Designing a minibinder against a Paenibacillus DUF192 protein

The target is a DUF192 domain-containing protein from Paenibacillus.

Target sequence: MKLIIQESGKLLGDNIECAYTFYRRLKGLMGKTSLPDGYGLHIQPCKAVHTFGMKMDIDVLHLDGKRVVVGIEHRLPPRSAGTAFKGTSSVVELPAGTLAAADVKPGQLVILEHESPRTTAHRRSTPTFP

Starting binder: QELYPEYYDGETLEKAVEEFKKKGHTLLEEDKENEVYIFESPEKDRLYLVAPAKFKDKDGNEKEGVVIIYQNKN

Structure prediction before any mutation:
Amino acid sequence: MKLIIQESGKLLGDNIECAYTFYRRLKGLMGKTSLPDGYGLHIQPCKAVHTFGMKMDIDVLHLDGKRVVVGIEHRLPPRSAGTAFKGTSSVVELPAGTLAAADVKPGQLVILEHESPRTTAHRRSTPTFP
Amino acid sequence: QELYPEYYDGETLEKAVEEFKKKGHTLLEEDKENEVYIFESPEKDRLYLVAPAKFKDKDGNEKEGVVIIYQNKN
């Protein structure tokens, strides 16, 4: 998936993975030592993050239920519990510096965009029987 | 879902991990390099992250011990 700021058109990442299950939400980015450019992890539902088990700083984008930015954490260091913001429904964990480079501000709307919606929803993966 | 960190002064990672096992928690993840463990409660309604931590006490003194972060299933 791609993560885009609607107002500026700026791309925050083009390889956004999802952490929506009970285990994945707690694990987050544990065990990673670096994040590639364009990578991000959308964690939903989520109120706050941690960086235990990580060896690099991250940026954290806090979104409400309508995907409006309600909080920003720049360069959250390893071995930390992050900050809670009023209205947070999900977060996106991003490489450190991503949010500053895009000048992300509270109140902006983000878009999570599928790369190929036409390839799976409309294709027959099994033969049609007469 | 909220994460609830609790800090334990003077506790060692090894002792905390052994206590979780003794109380019937299931070890789901062991990352020895990063010193992080994830346990599931016996009731399967909570996950716990256990890791070494540095934190400040009420008087501002730096302490070392263990953080336990839990997440309720619902």

All structures and outcomes here come from computed predictions of the interface, not from measurements of binding.

Step 1 makes the replacements P5F, E62I and Q71I in the binder's strands. Pro5 only grazes the target's Ala81, Glu62 has no lasting contact, and Gln71 lies against the target's Phe22. Computed binding goes up sharply, and this becomes the parent sequence, the basis for further changes. Phe5 reaches the target's His50 and Ala81, while Ile71 meets Phe22, Arg25 and Leu26 on a target helix. Other contacts shift, and the backbone of binder Gln1 gains a hydrogen bond to Arg25. Better burial of nonpolar surface is a likely reason, though this step cannot divide the credit.

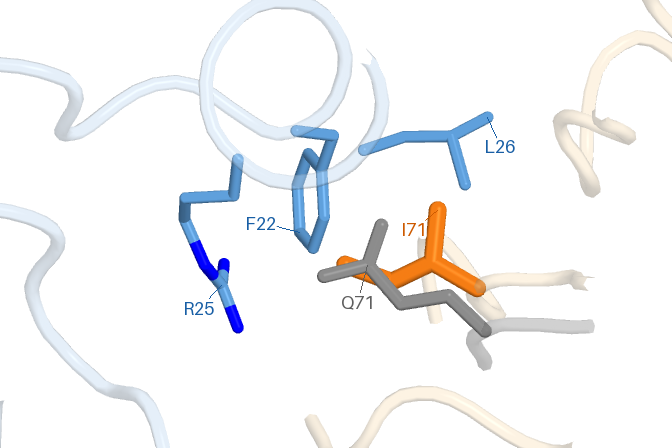
Q71I beside Phe22, Arg25 and Leu26, with the old side chain in gray, the new one in orange and target residues in blue. Each close-up shows one of several predicted models, with close polar atoms joined by dashes; only those that persist from model to model count as bonds in the text.

Step 2 changes the binder's loops with Q1N, E11M and K73M. Gln1 and Lys73 both touch the target's Phe22, Gln1 also bonds to Arg25, and Glu11 has no regular partner. The result is a better predicted binder, and all three replacements are kept. The new residues show the same contacts as the old. Methionine may suit the Phe22 ring better than a charged lysine, but its effect is not isolated.

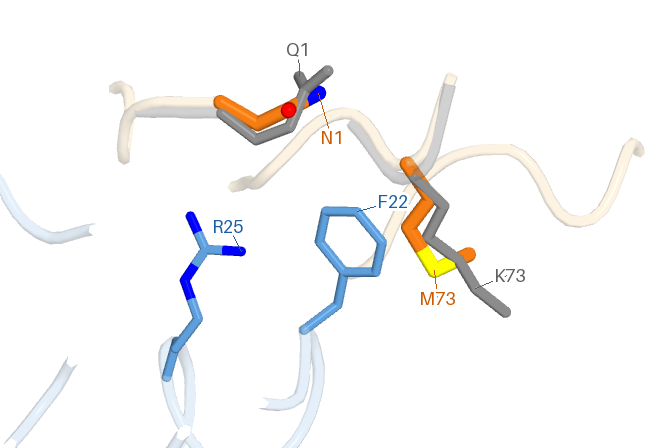
Q1N and K73M with the target's Phe22 and Arg25.

Step 3 tries L3Y, E29W and I69L. Leu3 touches the target's Leu26, and Ile69 sits against its Leu26, His50 and Phe52. Glu29 hydrogen-bonds to the target's Tyr23, forms a salt bridge with Lys27 and lies along Met30. The combination is predicted to be very damaging and is dropped. Tyr3 gains a bond to the backbone of the target's Arg25, but binder Asn1 loses its bond to that residue. Trp29 covers Lys27, Met30 and Gly31 without glutamate's polar links, and Leu69 retains only His50. These losses probably outweigh the added aromatic surface.

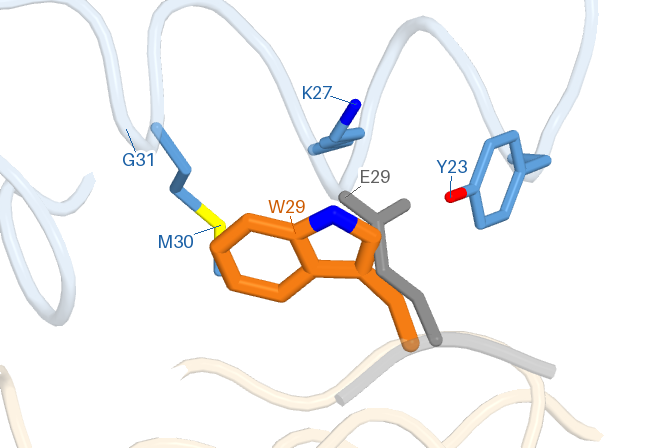
E29W with the target's Tyr23, Lys27, Met30 and Gly31.

Step 4 combines E2F, E29V and I69M. Glu2, in a loop, rests against the target's Lys47, while Glu29 holds its Tyr23 and Lys27, and Ile69 its Leu26, His50 and Phe52. Computed binding falls steeply, so the parent sequence stays. The binder cannot be placed reliably, leaving no new contacts to read. Removing Glu29's charge while exchanging a branched isoleucine for a flexible methionine may weaken separate anchors at once.

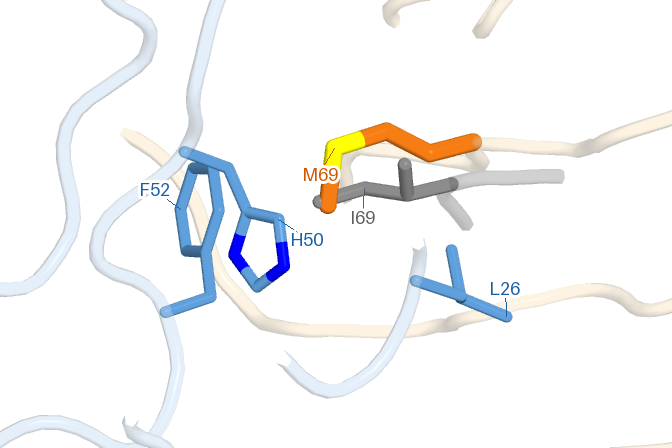
I69M with the target's Leu26, His50 and Phe52.

Step 5 makes K22S in the binder's helix, where Lys22 has no consistent contact with the target. The replacement is predicted to be tolerated, with about the same binding, and is not adopted. Ser22 is equally uninvolved, which probably explains the indifference.

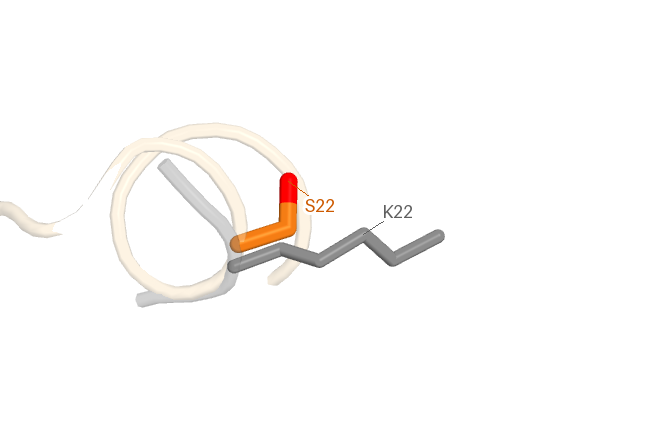
K22S, with no target residue near enough to show.

Step 6 tests P52A, at a binder strand position that just brushes the target's Phe52. Computed binding is essentially unchanged, and the parent sequence keeps its proline. Alanine makes the same glancing contact, suggesting that the interface depends little on the proline ring.

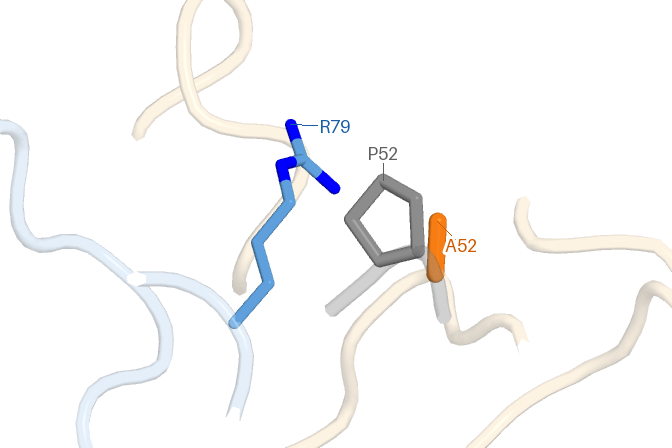
P52A near the target's Arg79.

Step 7 introduces Y4K in the binder's first strand, where Tyr4 has no stable partner on the target. This is predicted to be advantageous, and Lys4 joins the parent sequence. It finds no stable partner either, so the contacts do not explain the gain. An indirect effect on the neighboring binder residues Leu3 and Phe5 is possible.

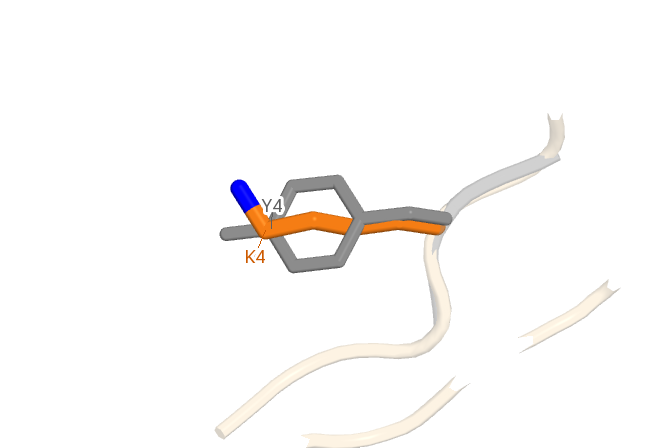
Y4K, with no target residue within drawing distance.

Step 8 is L3F, at the binder loop residue that leans on the target's Leu26. The variant is a poorer predicted binder, and leucine stays. Phe3 touches both Arg25 and Leu26, and binder Glu35 gains a salt bridge to the target's Arg79, so no lost contact accounts for the decline. The larger, rigid ring may simply fit less comfortably.

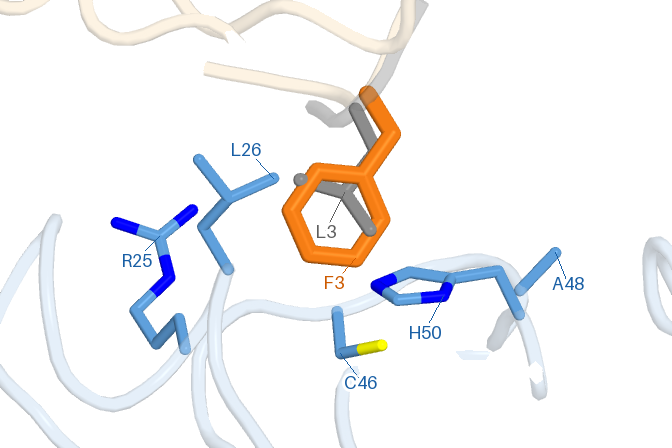
L3F among the target's Arg25, Leu26, Cys46, Ala48 and His50.

Step 9 brings together F5L, L47F and L49D, all in binder strands. Phe5 covers the target's His50 and Ala81, Leu47 its Phe22 and Tyr23, and Leu49 its Leu26. Predicted binding drops a long way, and the set is discarded. No trustworthy bound arrangement emerges. Asp49 is a plausible culprit, since burying a charge against leucine is costly, but the other replacements could contribute.

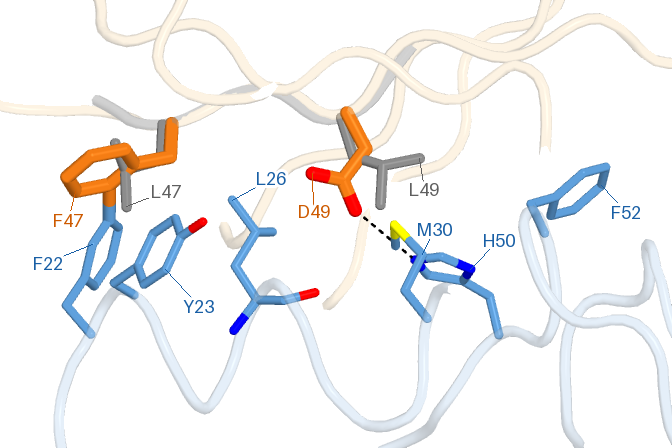
L49D and L47F with the target's Phe22, Tyr23, Leu26, Met30, His50 and Phe52.

Step 10 makes E29W, L47F and L49W. All three old residues face the target helix, Glu29 at Tyr23 and Lys27, Leu47 at Phe22 and Tyr23, and Leu49 at Leu26. This gives a far poorer predicted binder, which is set aside. Trp49 contacts the target's Leu26, Met30 and His50 and bonds to the Leu26 backbone, while Phe47 trades Tyr23 for Leu26. However, Trp29 lacks the glutamate's hydrogen bond and salt bridge, and binder Asn1, Glu2 and Leu3 each lose an interaction. The added bulk may displace the start of the binder chain.

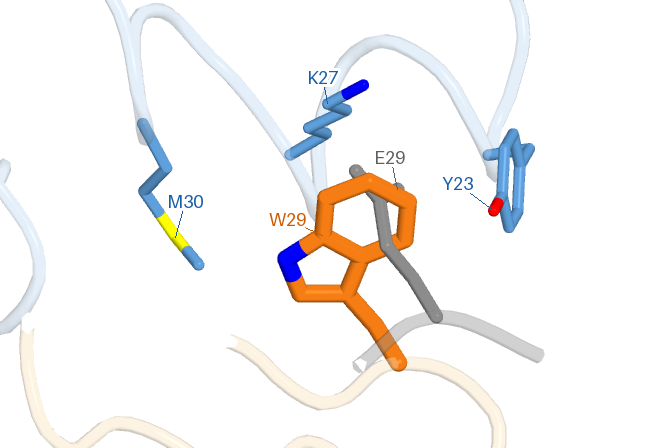
E29W beside the target's Tyr23, Lys27 and Met30.

Step 11 tries Y48L, at a binder strand residue that only skims the target's Leu26. Computed binding goes down, so tyrosine is retained. Leu48 makes the same marginal contact, which leaves the result unexplained. Because side chains alternate sides along a strand, Tyr48 may support the binder's own fold behind Leu47 and Leu49.

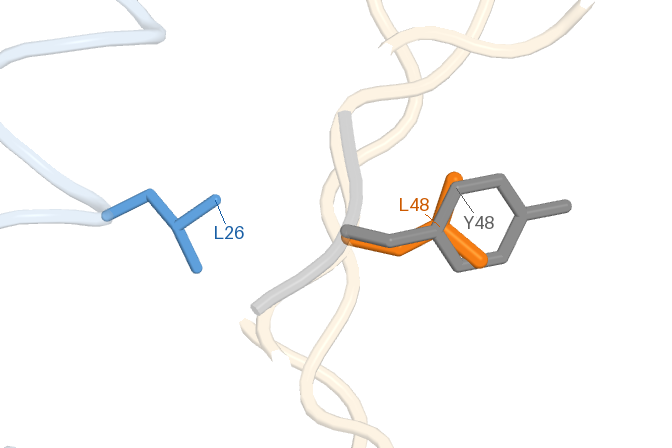
Y48L near the target's Leu26.

Step 12 combines N1L, V36I and L47E. Asn1 engages the target's Phe22 and Arg25, Val36 its loop residues Met30 and Gly53, and Leu47 its Phe22 and Tyr23. Together they are predicted to be severely damaging, and none is kept. The modelled complex is too uncertain to supply contacts. A charged glutamate against aromatic rings looks unfavorable, though crowding by Ile36 or the change at position 1 could also matter.

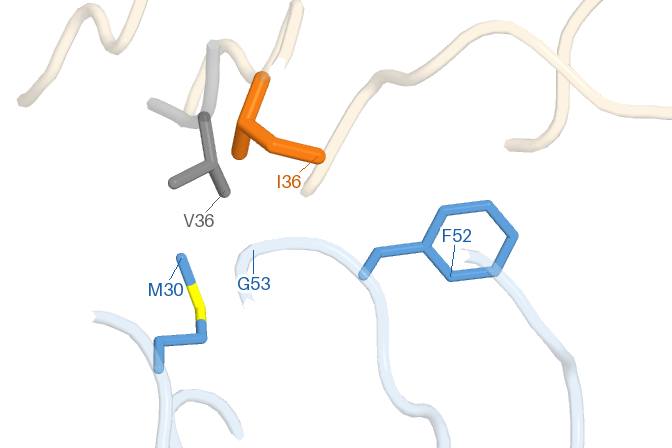
V36I with the target's Met30, Phe52 and Gly53.

Step 13 tests L3Y, E33M and N72W. Leu3 touches the target's Leu26, Glu33 reaches from a loop to form a salt bridge with its Lys55, and Asn72 grazes its Phe22. Computed binding goes down markedly, leaving the parent sequence unchanged. Tyr3 bonds to the backbone of Arg25 and Leu26, Met33 touches Lys55 without pairing with its charge, and Trp72 remains peripheral. Losing the salt bridge may hurt, as may the ring at position 3, in line with step 8.

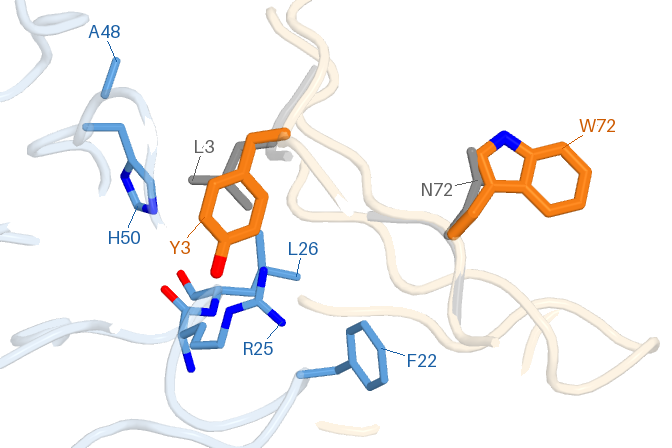
L3Y and N72W with the target's Phe22, Arg25, Leu26, Ala48 and His50.

Step 14 makes I71Q, restoring the starting residue where Ile71 now rests on the target's Phe22. The reversal yields a much poorer predicted binder, and isoleucine stays. Gln71 still touches Phe22, but the backbone of binder Asn1 loses its hydrogen bond to the target's Arg25. This single replacement shows that Ile71 matters to the prediction, probably because a nonpolar side chain suits the ring and helps seat the binder's N-terminus.

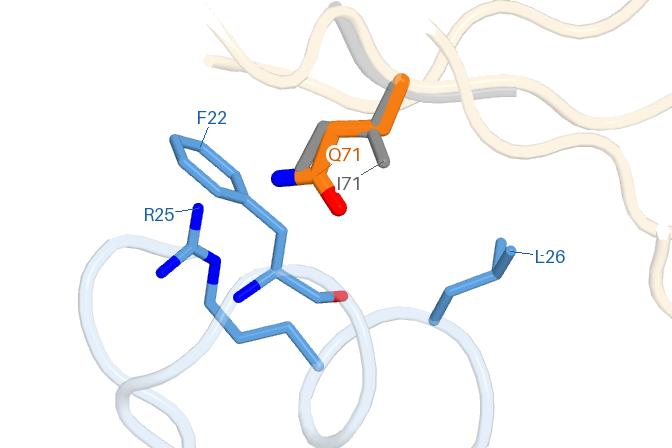
I71Q with the target's Phe22, Arg25 and Leu26.

Step 15 introduces N1Q, Y7F and I69G. Asn1 contacts the target's Phe22 and Arg25, Tyr7 lightly brushes its Ala81, and Ile69 spans its Leu26, His50 and Phe52. The predicted damage is large, and the variant is dropped. No dependable binding position is found. Glycine is the likeliest cause, since it removes a well-packed side chain and tends to destabilize strands, whereas the other replacements are conservative.

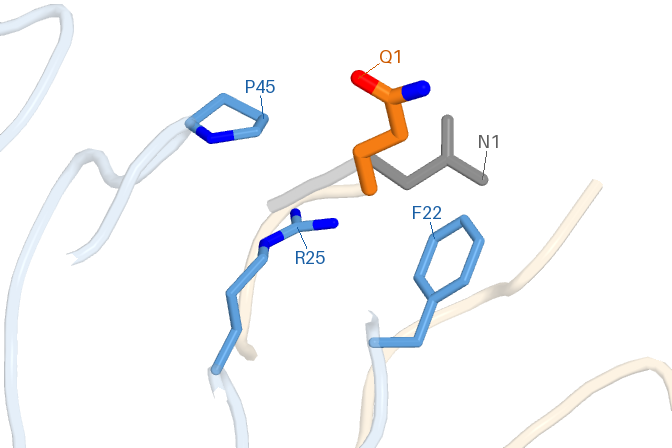
N1Q with the target's Phe22, Arg25 and Pro45.

Step 16 makes E29M alone, replacing the strand glutamate that bonds to the target's Tyr23 and Lys27 and lies along Met30. Computed binding declines, and Glu29 is retained. Met29 still touches Lys27 and Met30 but makes neither the hydrogen bond nor the salt bridge. Since the side chains have similar reach, the carboxylate appears to be what counts.

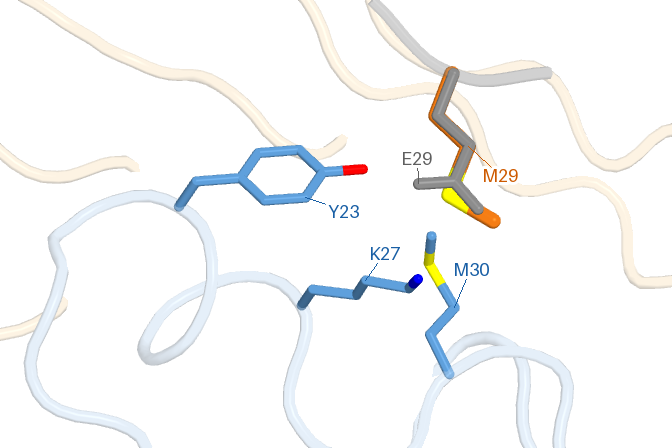
E29M with the target's Tyr23, Lys27 and Met30.

The best design overall is the parent sequence from step 7, carrying Q1N, Y4K, P5F, E11M, E62I, Q71I and K73M. It is a far better predicted binder than the start, and its interface is modelled with confidence.

Final binder: NELKFEYYDGMTLEKAVEEFKKKGHTLLEEDKENEVYIFESPEKDRLYLVAPAKFKDKDGNIKEGVVIIYINMN

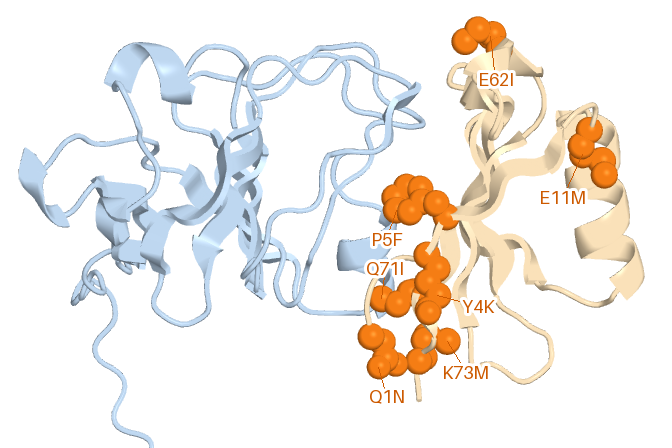
The whole final complex, with the target in pale blue, the binder in pale orange and side chains that differ from the start as orange spheres.

Against this target, the predictions favor a sheet of mostly aliphatic side chains. Binder Ile38, Leu47, Leu49 and Ile71, joined by Met73, cover the target helix around Phe22, Tyr23 and Leu26, with the clearest evidence for isoleucine over glutamine at position 71. Binder Phe5, Val67 and Ile69 cover the target loop around His50 and Phe52, and Val36 meets its Met30 and Gly53. Polar links complete the site: glutamate at binder position 29 for the target's Tyr23 and Lys27, a backbone hydrogen bond from position 1 to its Arg25 and, less certainly, glutamate at 33 for its Lys55. Binder Lys4 and Tyr48 are also favored, despite little or no target contact.

The predictions disfavor aromatic rings at binder position 3 and loss of the carboxylate at 29. On the weaker evidence of combined replacements, they also disfavor acidic or aromatic side chains at 47 and 49, and leucine, methionine or glycine in place of Ile69. Larger side chains can add contacts here while computed binding goes down, so matching size and chemistry appears to matter more than touching extra residues.